Side-chain swaps in a minibinder against a Thiothrix HPt domain-containing protein

The target was an HPt domain-containing protein from Thiothrix.

Target sequence: MSNTPTPTMPLGNKLNPQQLSVFMRKMLPELNRDYATLDTLLQNQQWQAAARQAHKLLSVAKLLGLDAMLPLLLQLEAANPATRTEAFRNTLADTCQQQLEALSTLVIPPPT

Starting binder sequence: MTLKELFKMFFKMLREGTPDKDELAFIAANVFKQITGDDEITAEDFKSVSNKSLVELLKDFYKFKRDAGEPGLELDEEEEALLKAQ

All structures and rankings here came from prediction, and none from measurement.

The first candidate carried F32K, in helix 2 of the binder, and ranked lower than the starting design. The swap replaced an aromatic ring with a flexible, positively charged chain. Neither binder could be placed on the target with confidence, so no particular contact explained the drop. The starting design remained the parent, the sequence on which the next swap was made.

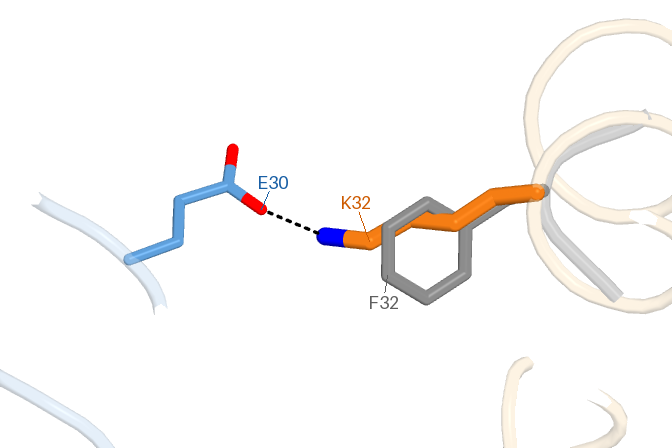
F32K near target Glu30, with the old binder laid onto the new pose; the old side chain is gray, the new one orange and target residues blue. The close-ups each come from a single predicted structure, whose polar contacts are dashed; some don't hold up in repeat predictions, and the text doesn't count them.

With D60Y, in helix 4, predicted affinity was lower than the parent's. Tyrosine removed a negative charge from the binder and put a large ring where a short side chain had been. The binding geometry was uncertain before and after, which left open whether charge or size mattered.

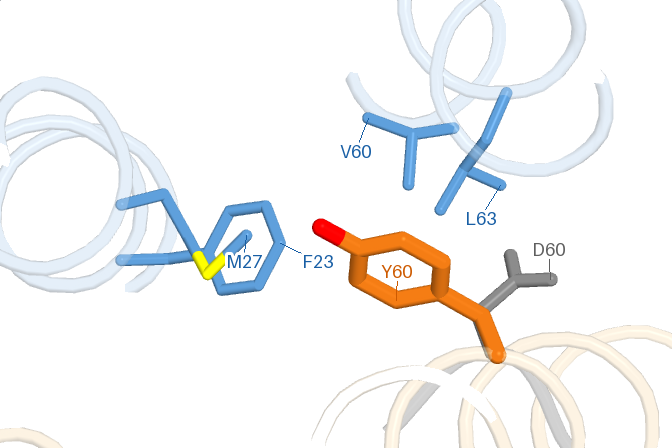
D60Y with target Phe23, Met27, Val60 and Leu63, the old binder superposed on the new pose.

D60K, at the same binder position, also underperformed in silico. Lysine reversed the charge and lengthened the side chain, again without yielding a reliable pose. Since tyrosine and lysine had both fared worse than aspartate, the position may have favored an acid, a short side chain or both.

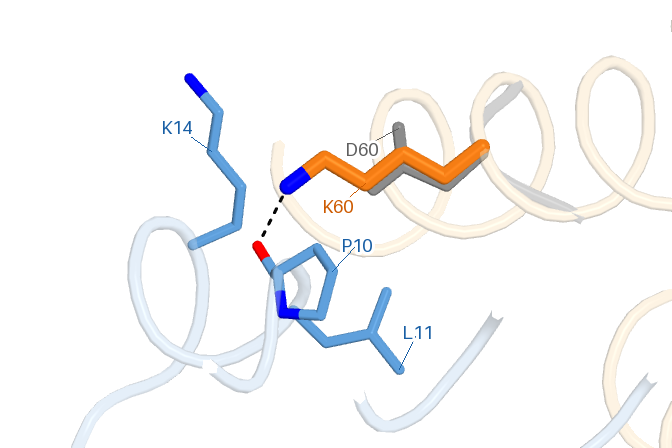
D60K with target Pro10, Leu11 and Lys14, the old binder laid onto the new pose.

The next candidate made the swap T36W in helix 2, and the modelled interface deteriorated. Tryptophan offered far more hydrophobic surface than the small, branched threonine, but also needed far more room. Crowding was a possible cause, though the placement of the binder was too doubtful to show it.

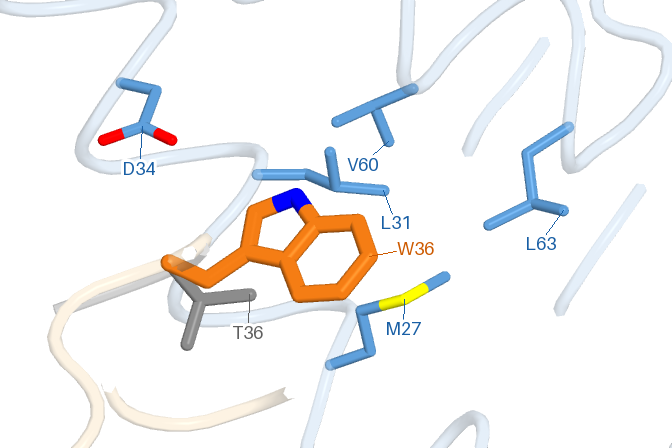
T36W with target Met27, Leu31, Asp34, Val60 and Leu63, the old binder overlaid on the new pose.

F61A, in helix 4, ranked below the parent. Cutting phenylalanine back to a methyl group may have removed packing within the binder or against the target. Without a dependable model of either complex, the two could not be told apart.

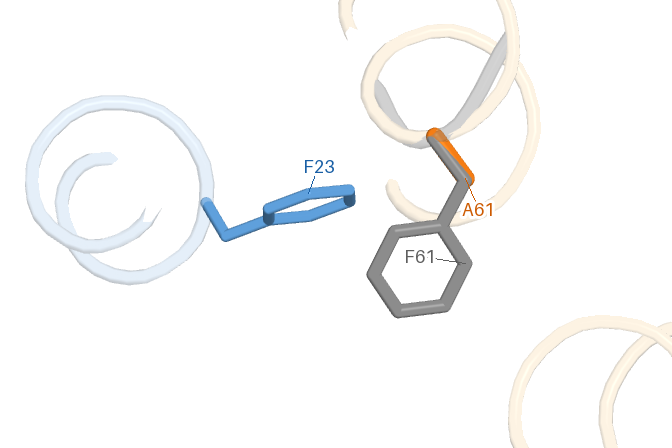
F61A beside target Phe23, with the old binder laid onto the new pose.

Farther along helix 4, D67L lowered predicted affinity. Leucine branches at the same point as aspartate but has no charge and makes no side-chain hydrogen bonds. The result hinted that polarity was useful at this binder position, although the pose was still unresolved and no partner could be assigned.

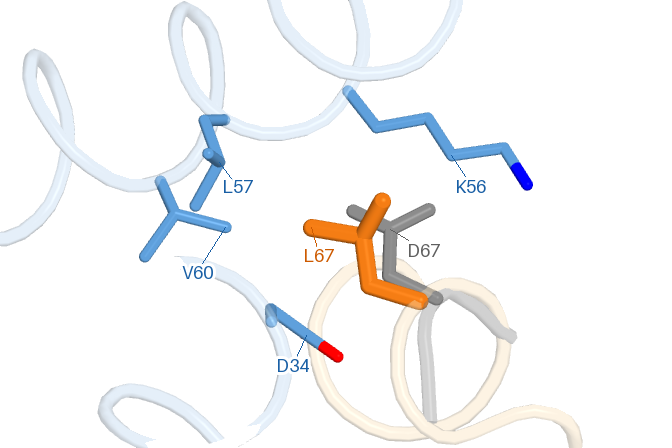
D67L with target Asp34, Lys56, Leu57 and Val60, the old binder superposed on the new pose.

The candidate with I35W, in helix 2, underperformed the parent in silico. This swap kept the position hydrophobic while exchanging a compact aliphatic group for a broad double ring. The added bulk did not settle the binder onto the target, and a poor fit of shape could only be guessed at.

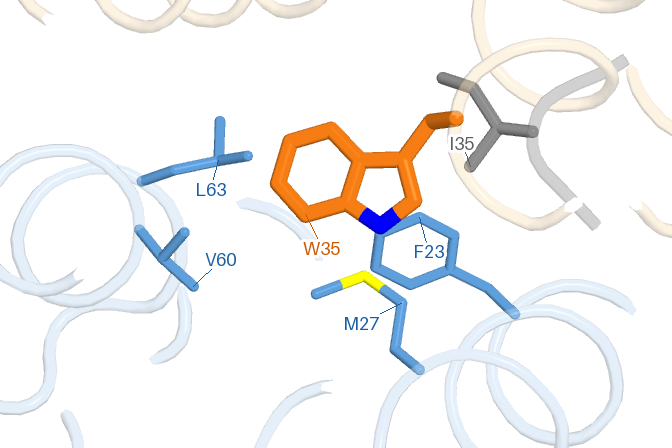
I35W with target Phe23, Met27, Val60 and Leu63.

D60E, back in helix 4, ranked lower as well. Glutamate preserved the charge and added just a methylene group, so negative charge alone seemed insufficient. Together with the tyrosine and lysine candidates, this suggested a preference for the short reach of aspartate, though none of them gave trustworthy contacts. The starting design was still the parent.

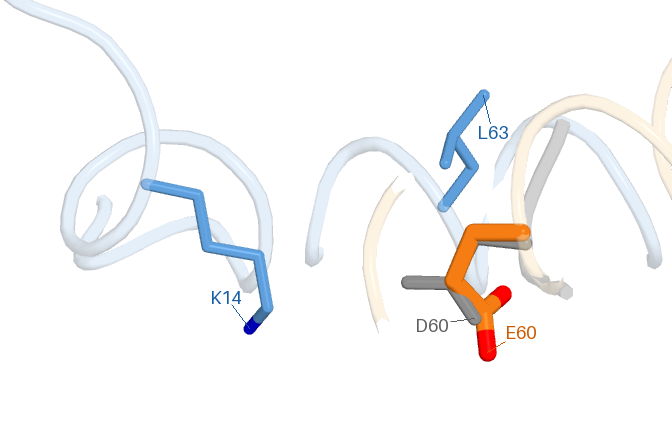
D60E with target Lys14 and Leu63.

I41N, in the binder loop after helix 2, ranked far higher than the parent. Where the isoleucine version had no well-defined place on the target, this candidate adopted a clear one. Binder Asn41 hydrogen-bonded to target Gln18 and Gln19 and also rested against Gln19. The amides of asparagine and glutamine can each donate and accept hydrogen bonds, which an isoleucine side chain cannot do. The gain plausibly came from matching a polar patch on the target with a polar residue, and asparagine may also have suited the shape of the loop. This candidate became the parent.

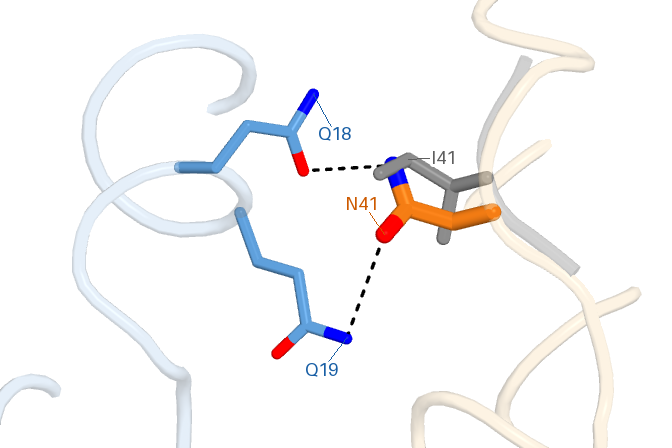
I41N with target Gln18 and Gln19.

The modelled interface improved with F64L, in helix 4. Binder Phe64 had lain against target Met27 and Val60, whereas Leu64 touched target Phe23, Val60 and Leu63. Both side chains were hydrophobic, as was this part of the target, so the difference was probably one of shape. A smaller, branched leucine may have nested among these helical residues more easily than a flat ring. The swap was carried forward along with I41N.

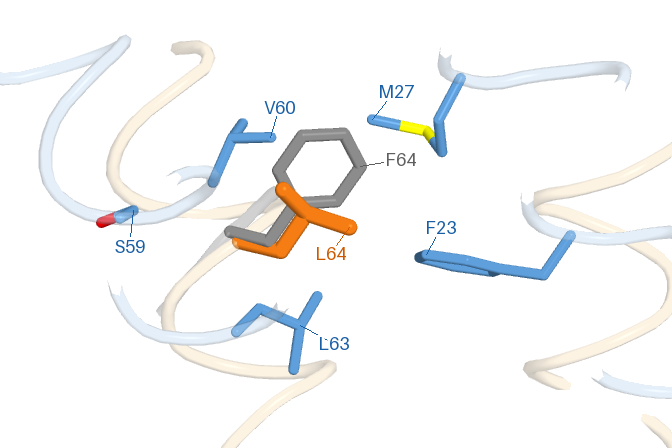
F64L with target Phe23, Met27, Ser59, Val60 and Leu63.

S53N, early in helix 4, left the ranking essentially unchanged. Binder Ser53 had only grazed target Lys14, and the larger asparagine made fuller contact with it. That contact came with no new hydrogen bond and apparently added little, so the parent kept its serine.

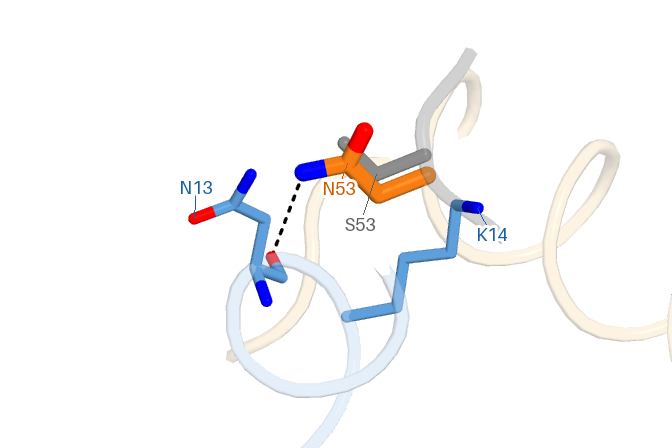
S53N with target Asn13 and Lys14.

For F32H, in helix 2, predicted affinity was much lower. In the parent, binder Phe32 sat against target Leu15, Gln19, Val22 and Phe23, a largely nonpolar surface. With histidine, the complex could no longer be modelled with confidence. Histidine retained a ring, but a smaller and more polar one, which is costlier to take out of water. Read alongside the earlier lysine swap, this suggested that the site needed a substantial hydrophobic side chain. Phe32 stayed.

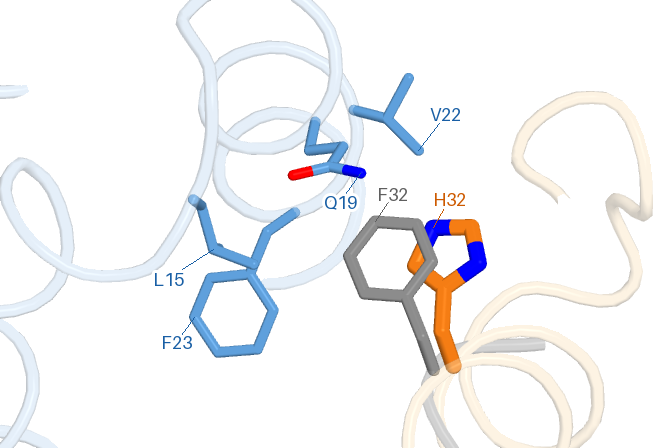
F32H with target Leu15, Gln19, Val22 and Phe23, the variant laid onto the parent's pose.

The E56Q candidate, altered in helix 4, performed about as well as the parent in silico. Binder Glu56 had leaned on target Lys14, and glutamine did the same. The glutamate had formed no salt bridge with that lysine, which may be why a neutral side chain of similar size could stand in for it. The swap was not taken forward.

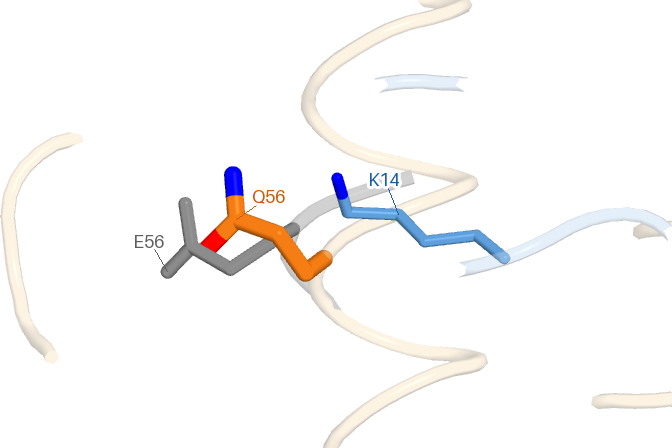
E56Q beside target Lys14.

D38M, in the loop following helix 2, made the modelled interface deteriorate. Binder Asp38 had been in contact with target Val22, but methionine found no lasting partner, even though its chemistry might seem a better match for valine. Elsewhere, binder Asn41 lost its hydrogen bond to target Gln19, and binder Phe61 lost contact with target Phe23. These wider losses suggested that aspartate helped hold the loop, and perhaps the whole binder, in a favorable position. The parent was retained.

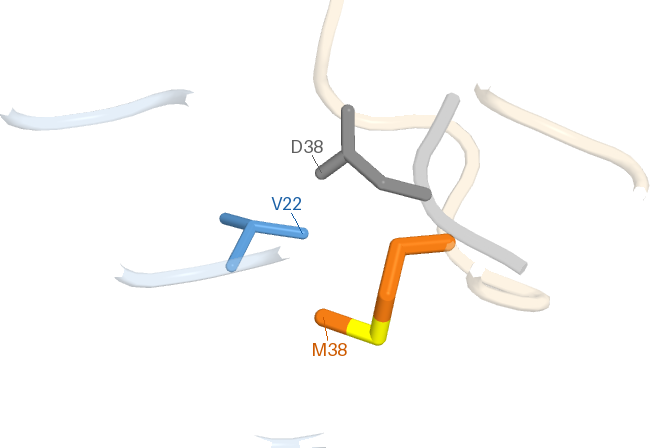
D38M beside target Val22.

With F46H, in helix 3, the candidate outperformed the parent in silico. Binder Phe46 had simply rested against target Gln19, while His46 formed a hydrogen bond to it. A ring nitrogen likely gave the glutamine amide a better partner than a hydrocarbon ring could. The same exchange had been very costly at binder position 32, where the facing surface was mostly nonpolar, so its value appeared to depend on the surroundings. F46H joined I41N and F64L in the parent.

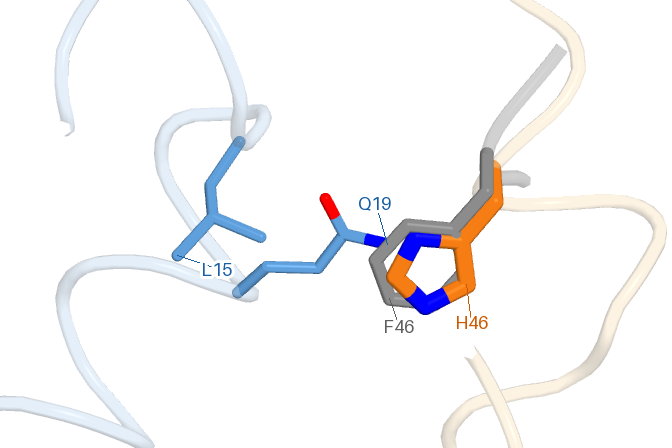
F46H with target Leu15 and Gln19.

F61I, in helix 4, ranked lower than this new parent. Binder Phe61 had met the ring of target Phe23, and isoleucine kept no consistent contact with the target. Binder Ser53 gained a hydrogen bond to the backbone of target Asn13, and binder Leu64 gained contact with target Ser59, but these evidently did not compensate. Alanine had also ranked lower here, so the reach or the aromatic face of phenylalanine probably mattered. The swap was dropped.

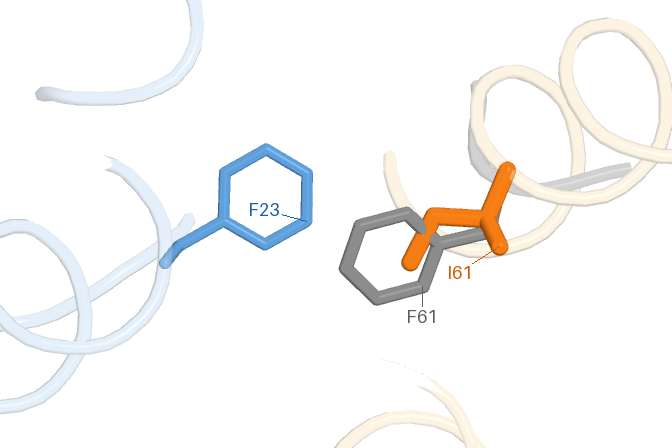
F61I beside target Phe23.

Predicted affinity fell sharply with I35S, in helix 2. Binder Ile35 had pressed against target Phe23, and the serine candidate had no reliable placement on the target. A small hydroxyl side chain presumably could not cover that aromatic ring as isoleucine had. Because the much larger tryptophan had underperformed earlier, the position seemed to call for a hydrophobic residue of moderate size.

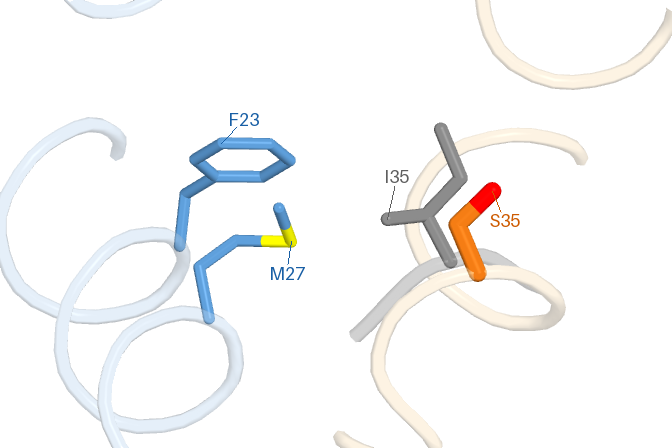
I35S with target Phe23 and Met27.

The best design overall was the parent carrying I41N, F46H and F64L. It ranked far above the starting design, and its interface was predicted with confidence.

Final binder sequence: MTLKELFKMFFKMLREGTPDKDELAFIAANVFKQITGDDENTAEDHKSVSNKSLVELLKDFYKLKRDAGEPGLELDEEEEALLKAQ

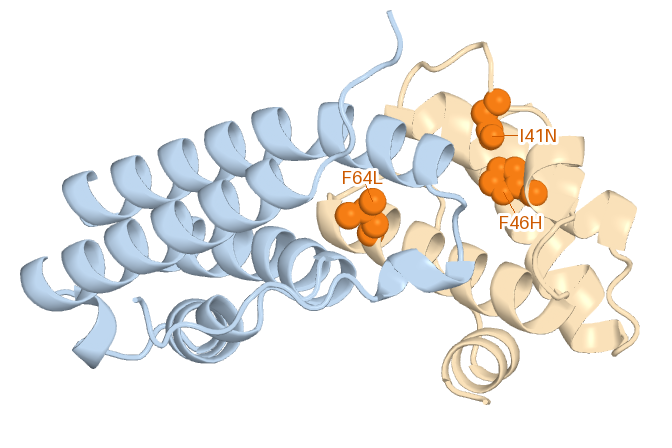
The whole final complex, with the target pale blue, the binder pale orange and the side chains that differ from the start as orange spheres.

Taken together, the predictions favored a binder that covered the target's nonpolar surface with hydrophobic side chains of the appropriate size. In the final model, binder Phe32, Ile35, Thr36 and Phe61 gathered around target Phe23, with Phe32 and Thr36 also reaching target Val22. Binder Leu57 lay against target Lys14 and Leu15. Binder Leu64, preferred over phenylalanine, contacted target Met27, Val60 and Leu63 in this model.

Around that surface, the predictions favored specific polar partners. Binder Asn41 and His46 both hydrogen-bonded to target Gln19, and each had ranked above the hydrophobic residue it replaced. Binder Asp60 formed a salt bridge with target Lys14, binder Asp67 hydrogen-bonded to target His55 and Ser59, and the backbone of binder Lys63 also bonded to that serine. These contacts offered a likely reason to keep both aspartates, although the swaps at those positions were judged before a clear pose existed. Binder positions 53 and 56, next to target Lys14, accepted similar polar residues with little change.

The changes to avoid, according to the predictions, were polar or charged residues at binder position 32, serine at 35, tryptophan at 35 or 36, and smaller aliphatic residues at 61. Longer side chains at 60 and hydrophobic replacements for the aspartates at 38 and 67 were also disfavored. The best predicted binding came from close hydrophobic packing around target Phe23, hydrogen-bonding side chains facing target Gln19, and short acidic side chains facing target Lys14 and His55.